# Fitting a nanobody to a carrier domain

How do you grip a small helical surface where greasy side chains sit right beside charged ones? Covering leucine and phenylalanine is favorable, but every acid or hydroxyl covered along with them gives up water and needs a new partner.

That is the problem posed by our target, a carrier domain-containing protein from Amycolatopsis. Every structure and outcome here is a model's prediction, with no binding measured.

The target: MSIDEFLEIVARECGLYLTQDDLRTDFDQLPRWDSFHLLKLLSAFEAATGRPLSATRFLESRSLADLHAQVGTTE

The starting nanobody: QVQLQESGGGLVQTGGSLRLSCKASGRTSSIETVAWSRQAPGKQREFVASIRWSNGDTYYSGSVKGRFTVSRDNAKETVYLQMNDLKPEDSAVYYCAALLRDPYGSRGRFDVYWGRGTQVTVSS

Numbering runs sequentially along each chain, without an antibody scheme. Swaps are always in the binder, and each variant is compared with the template, the best design so far.

## G108Y

We begin in CDR3, where binder G108 only grazes target D26, F27, D28 and R62. With tyrosine there, computed binding goes down. The ring lies against target F27, D28, L30 and W33 and hydrogen-bonds to the L30 backbone, but binder R109 and F110 lose contacts. The newcomer seems to gain at its neighbors' expense.

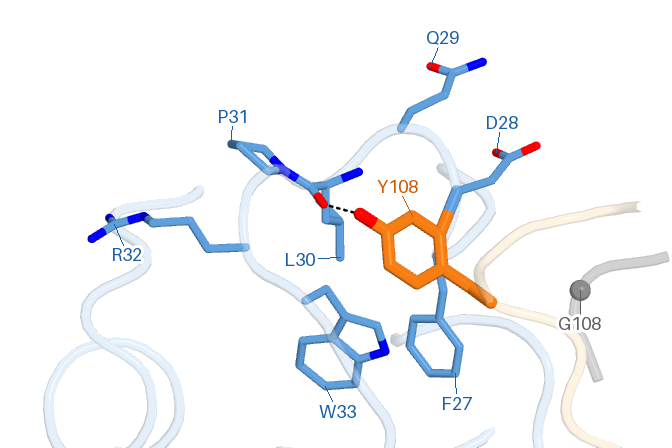
G108Y near target F27, D28, L30 and W33, with the old side chain gray, the new one orange and the target blue. Dashes in these pictures mark polar contacts in a single prediction; the text follows the consensus of the predictions, so the two can differ.

## R52V

In CDR2, binder R52 forms a salt bridge with target D34 and rests on F36. The valine variant ranks lower. It keeps the F36 contact, but the pose shifts and binder R101 pairs with target D34 instead, apparently an inadequate replacement.

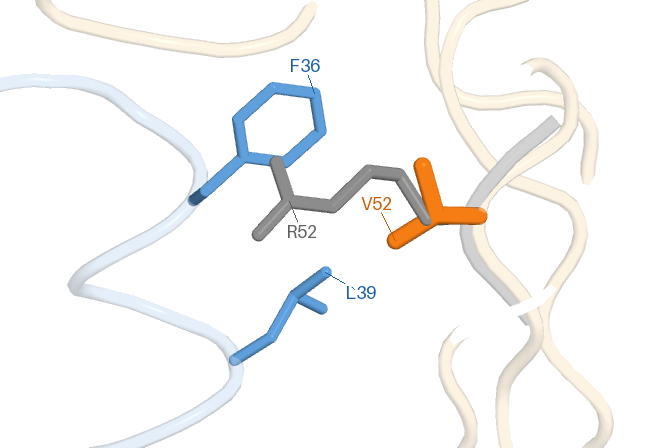
R52V beside target F36 and L39.

## R52S and R107E

Now binder R52 becomes serine, while R107, which lies against the like-charged target R62, becomes glutamate. The pair underperforms in silico. Glutamate keeps a backbone hydrogen bond to target R62 but forms no salt bridge, and serine cannot pair with target D34. Losing that bridge is a plausible cause again.

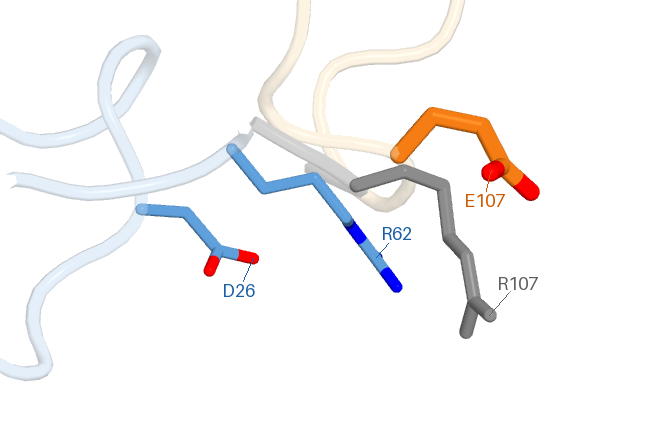
R107E with target D26 and R62.

## S50Y and T58F

Binder S50 sits on target L39, and T58 skims target F36. With aromatics at both CDR2 positions, computed binding is essentially unchanged. The tyrosine reaches target F36 and L39 and hydrogen-bonds to S43, but binder T33 and A35 come off that leucine. Gains and losses may cancel.

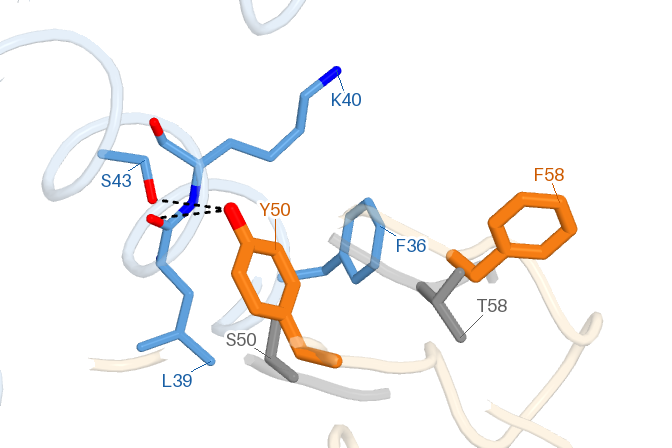
S50Y and T58F facing target F36, L39, K40 and S43.

## A35D and F110I

Binder A35, in CDR1, touches target L39, while F110 in CDR3 spreads across target F27, W33, D34, S35 and L38. Swapping in aspartate and isoleucine sends computed binding sharply down, and no reliable complex emerges. A charge against leucine could be costly, as could the lost ring, and we cannot separate them.

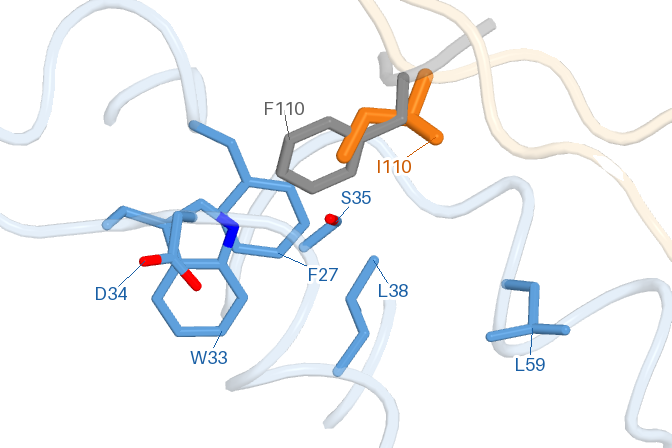
F110I with target F27, W33, S35 and L38.

## T33Q and T58Y

Binder T33, in CDR1, hydrogen-bonds to target S35 and the F36 backbone while nestling against S35, F36 and L39. It becomes glutamine, and the peripheral T58 becomes tyrosine. This variant is predicted to bind more weakly. Glutamine still touches target F36 and L39 but makes neither hydrogen bond, perhaps because its polar end lies too far out.

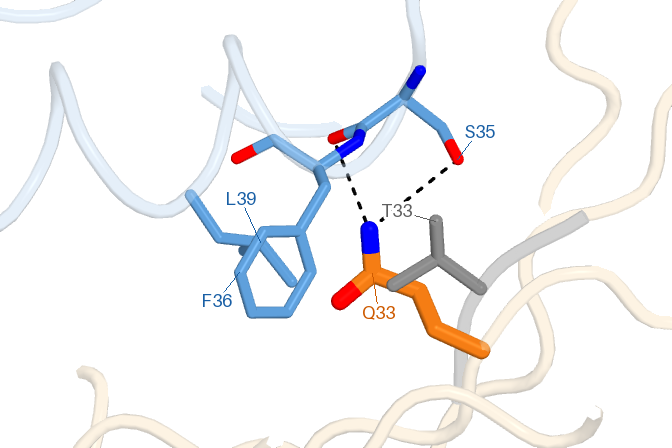
T33Q beside target S35, F36 and L39.

## T33I

Isoleucine keeps the branching of binder T33 without the hydroxyl that engages target S35. It ranks lower. Contact with target F36 and L39 survives, but the hydrogen bonds go and the pose moves. This lone swap suggests that the hydroxyl helps position the loop.

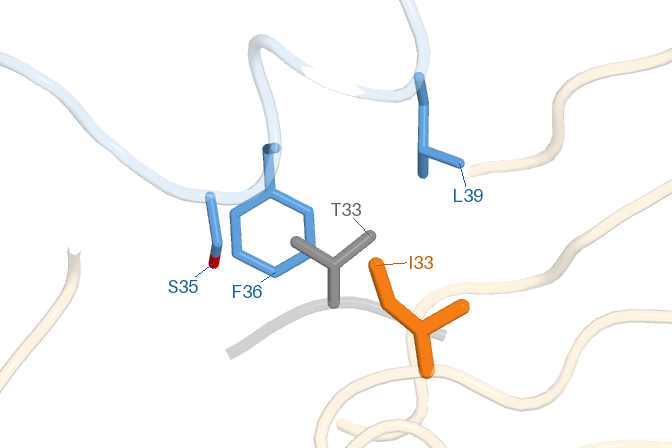
T33I against target S35, F36 and L39.

## R109E and F110T

Binder R109 leans on target E60 and R62, next to F110 and its largely hydrophobic patch. With glutamate and threonine in their places, the design underperforms badly in silico and has no dependable pose. Repulsion from target E60 or lost packing might be responsible.

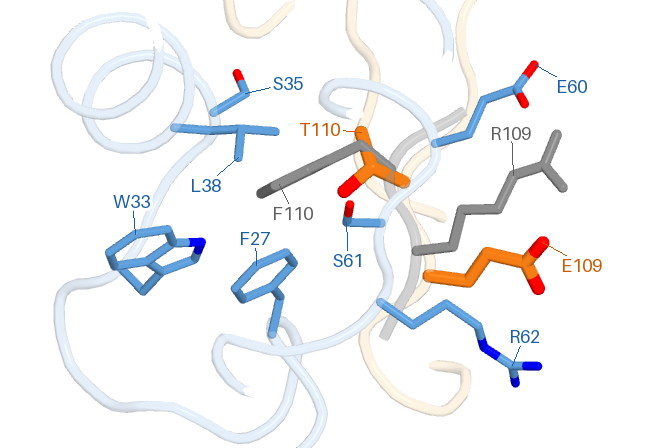
R109E and F110T overlaid on the earlier pose, near target F27, W33, E60 and R62.

## E32W

Binder E32, in CDR1, sits close to the like-charged target D34 while hydrogen-bonding to the side chain and backbone of S35. Put tryptophan there and predicted binding is far weaker, with no trustworthy placement. The hydrogen bonds probably outweigh the repulsion, though the ring may also be too bulky.

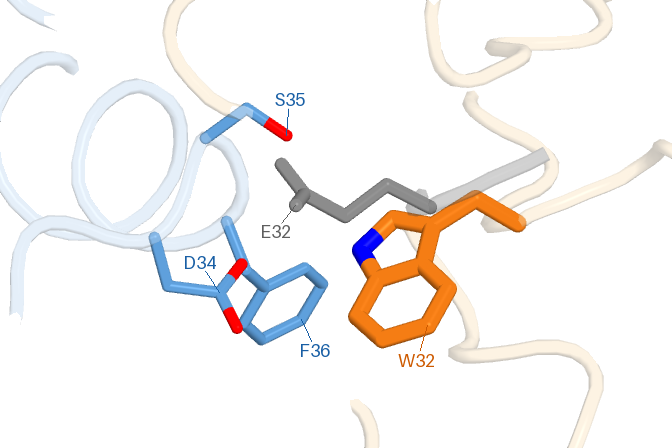
E32W by target D34, S35 and F36.

## E32L and R101D

Next, leucine replaces that same glutamate, and aspartate replaces binder R101, which hydrogen-bonds to the backbone of target W33. Computed binding falls. Leucine merely brushes target S35, and aspartate finds no lasting partner. Both swaps remove hydrogen bonds, so either could contribute.

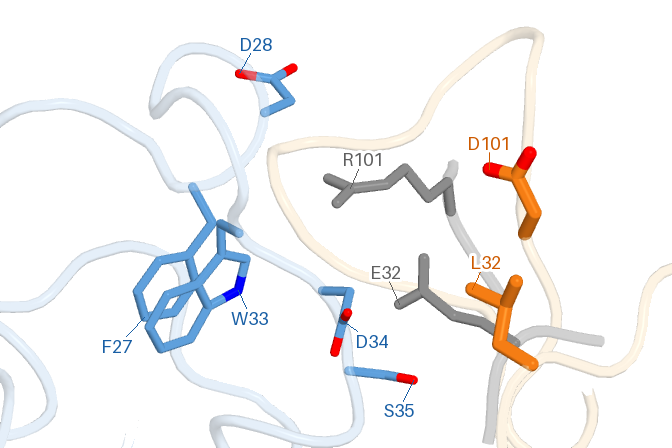
E32L and R101D near target W33, D34 and S35.

## S106G and V112P

In CDR3, binder S106 hardly reaches target D26 and D28, whereas V112 rests on target L59. The glycine and proline variant ranks lower. Proline makes only glancing contact with that leucine, so lost hydrophobic packing is one candidate, and altered loop shape another.

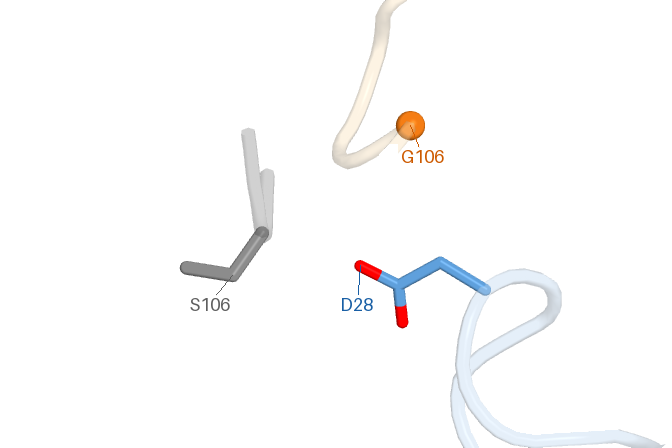
S106G near target D28.

## G108Y and F110P

Tyrosine returns at the lightly engaged binder G108, now with proline replacing F110, the ring on target F27, W33 and L38. This combination outperforms the template in silico, and both swaps carry forward.

Each new residue only grazes target D28. Elsewhere, binder R109 gains a backbone hydrogen bond to target D28, W114 bonds to target E60, and Y59 reaches target L39. Since G108Y alone ranked lower, proline makes the difference in this pairing, perhaps by reshaping CDR3.

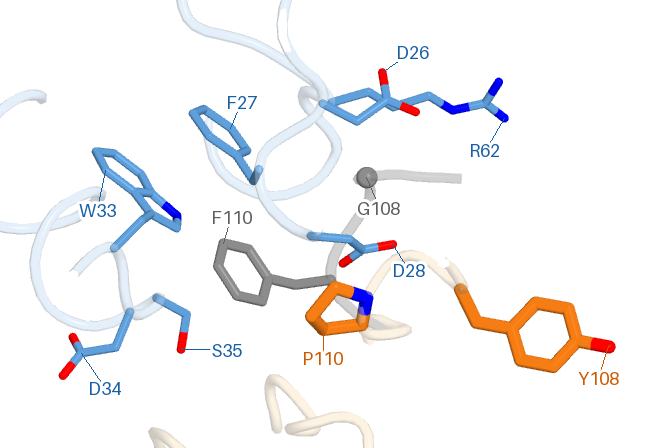
G108Y and F110P with target F27, D28, W33 and R62.

## R52V and Y108G

On the new template, binder R52, the partner of target D34, becomes valine, and Y108, at the fringe of target D28, reverts to glycine. Computed binding drops steeply, leaving no credible pose. R52V was costly before, and the larger loss hints that tyrosine matters alongside proline, although this variant cannot establish that.

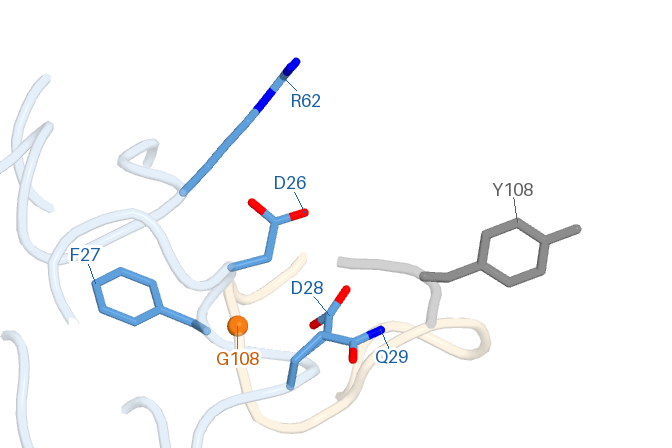
Y108G overlaid on the earlier pose, near target D26, F27, D28 and R62.

## D57F and Y59F

In CDR2, binder D57 touches target F36, and Y59 covers target F36, L39, K40 and S43. Two phenylalanines leave the ranking about level, so the template stays. They touch the same residues as before, suggesting that neither the charge nor the hydroxyl is essential.

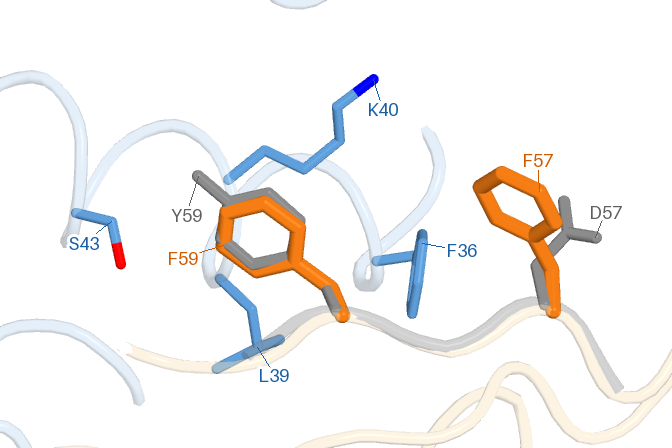
D57F and Y59F along target F36, L39, K40 and S43.

## S54R and Y59V

Binder S54, a CDR2 residue with no stable target contact, becomes arginine, and the broadly packed Y59 shrinks to valine. The variant is predicted to bind more tightly and becomes the template.

Valine retains target F36 and K40. Binder Y60 gains a backbone hydrogen bond to target S43, while binder T33 and V112 regain target L39 and L59, respectively. The smaller residue may allow a closer fit. Arginine makes no steady contact, but could act at a distance on this acidic target.

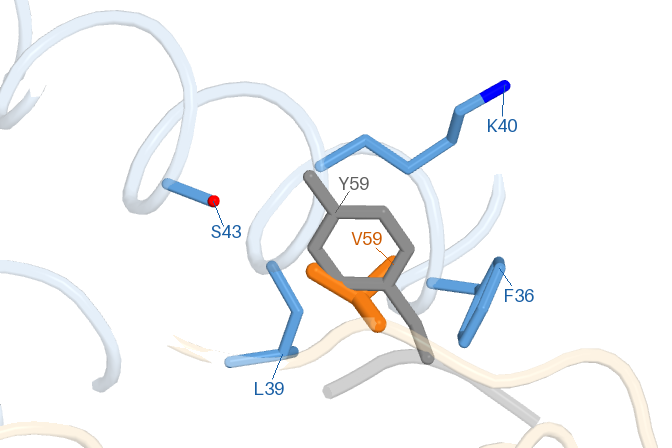
Y59V beside target F36, L39, K40 and S43.

## V112Q

Binder V112 now lies against target L59 and E60. With glutamine, computed binding goes down. It still touches target L59 and adds a hydrogen bond to its backbone, but loses E60, while binder L99 slips off the leucine. Compact nonpolar packing seems worth more here than the added bond.

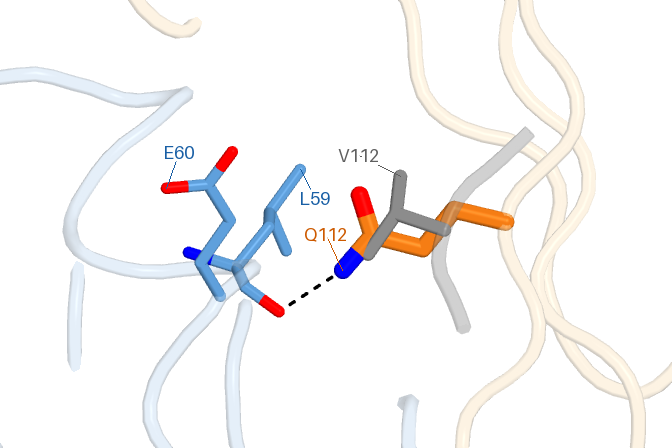
V112Q with target L59 and E60.

## S50D and P110V

Aspartate replaces binder S50, on target L39, and valine replaces P110, which now has no persistent contact. The variant ranks far lower, and its binding geometry is uncertain. We may be burying a charge, undoing the shape of CDR3, or both.

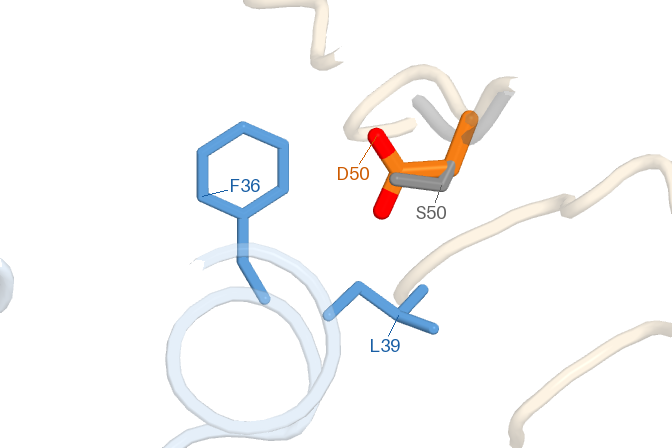
S50D next to target F36 and L39.

## S50G

What if binder S50 simply gives up the side chain that meets target L39? Computed binding goes up, and glycine joins the template. It scarcely touches target F36 and L39, but binder V59 now settles onto the leucine. Exchanging a polar neighbor for a nonpolar one may suit it. Bulk alone is an unlikely explanation, since tyrosine was tolerated earlier.

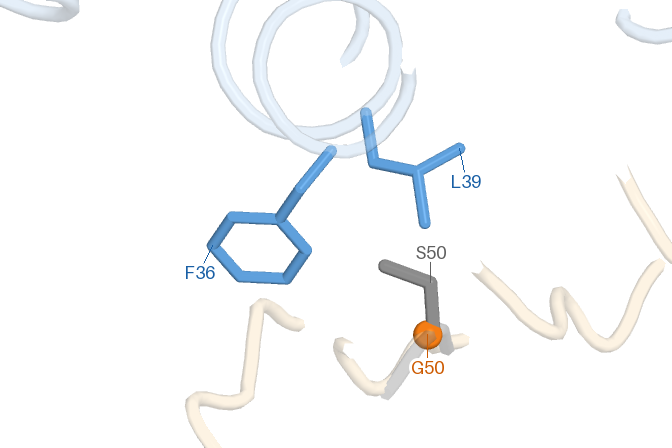
S50G near target F36 and L39.

## T33M and R107N

Methionine replaces binder T33, the hydrogen-bonding partner of target S35 and F36, and asparagine replaces R107, now just brushing target D28. The pair underperforms in silico. Methionine covers target S35, F36 and L39 without those bonds, and asparagine stays peripheral. This fits the earlier threonine swaps, though asparagine may contribute.

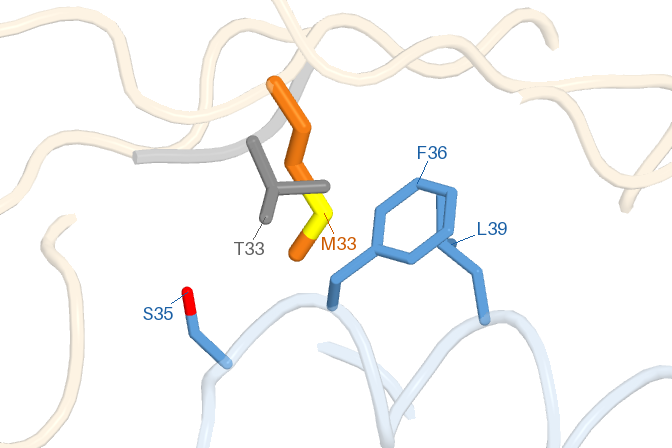
T33M against target S35, F36 and L39.

## The resulting design

The best design carries S50G, S54R, Y59V, G108Y and F110P. It is predicted to bind far more tightly than the start, with a confidently modelled interface.

Its sequence: QVQLQESGGGLVQTGGSLRLSCKASGRTSSIETVAWSRQAPGKQREFVAGIRWRNGDTVYSGSVKGRFTVSRDNAKETVYLQMNDLKPEDSAVYYCAALLRDPYGSRYRPDVYWGRGTQVTVSS

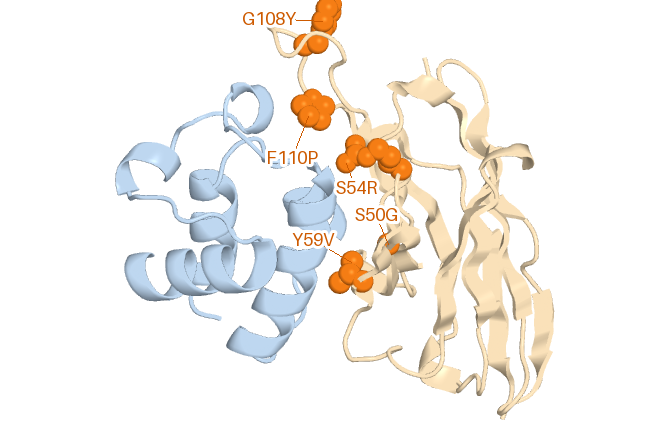
The final complex, with the target pale blue, the binder pale orange and the changed side chains as orange spheres.

## What this target wants

At target D34 and S35, the predictions favor specific polar partners: binder R52 for the salt bridge, and E32 and T33 for hydrogen bonds. Every variant replacing one of these ranks lower.

Around target F36 and L39, they favor mostly uncharged packing from binder T33, A35, F47 and V59, with glycine at binder position 50. At target L59 and E60, they favor a compact nonpolar V112 and a W114 that both packs and hydrogen-bonds. The binder's framework also contributes backbone bonds, from R45 to target A55 and from Y60 to target S43.

In CDR3, the predictions favor keeping binder Y108 and P110 together, probably for loop shape. They argue against trading the polar anchors for grease, and, more tentatively because those swaps came in pairs, against placing acids next to target L39 or β-branched residues at binder position 110.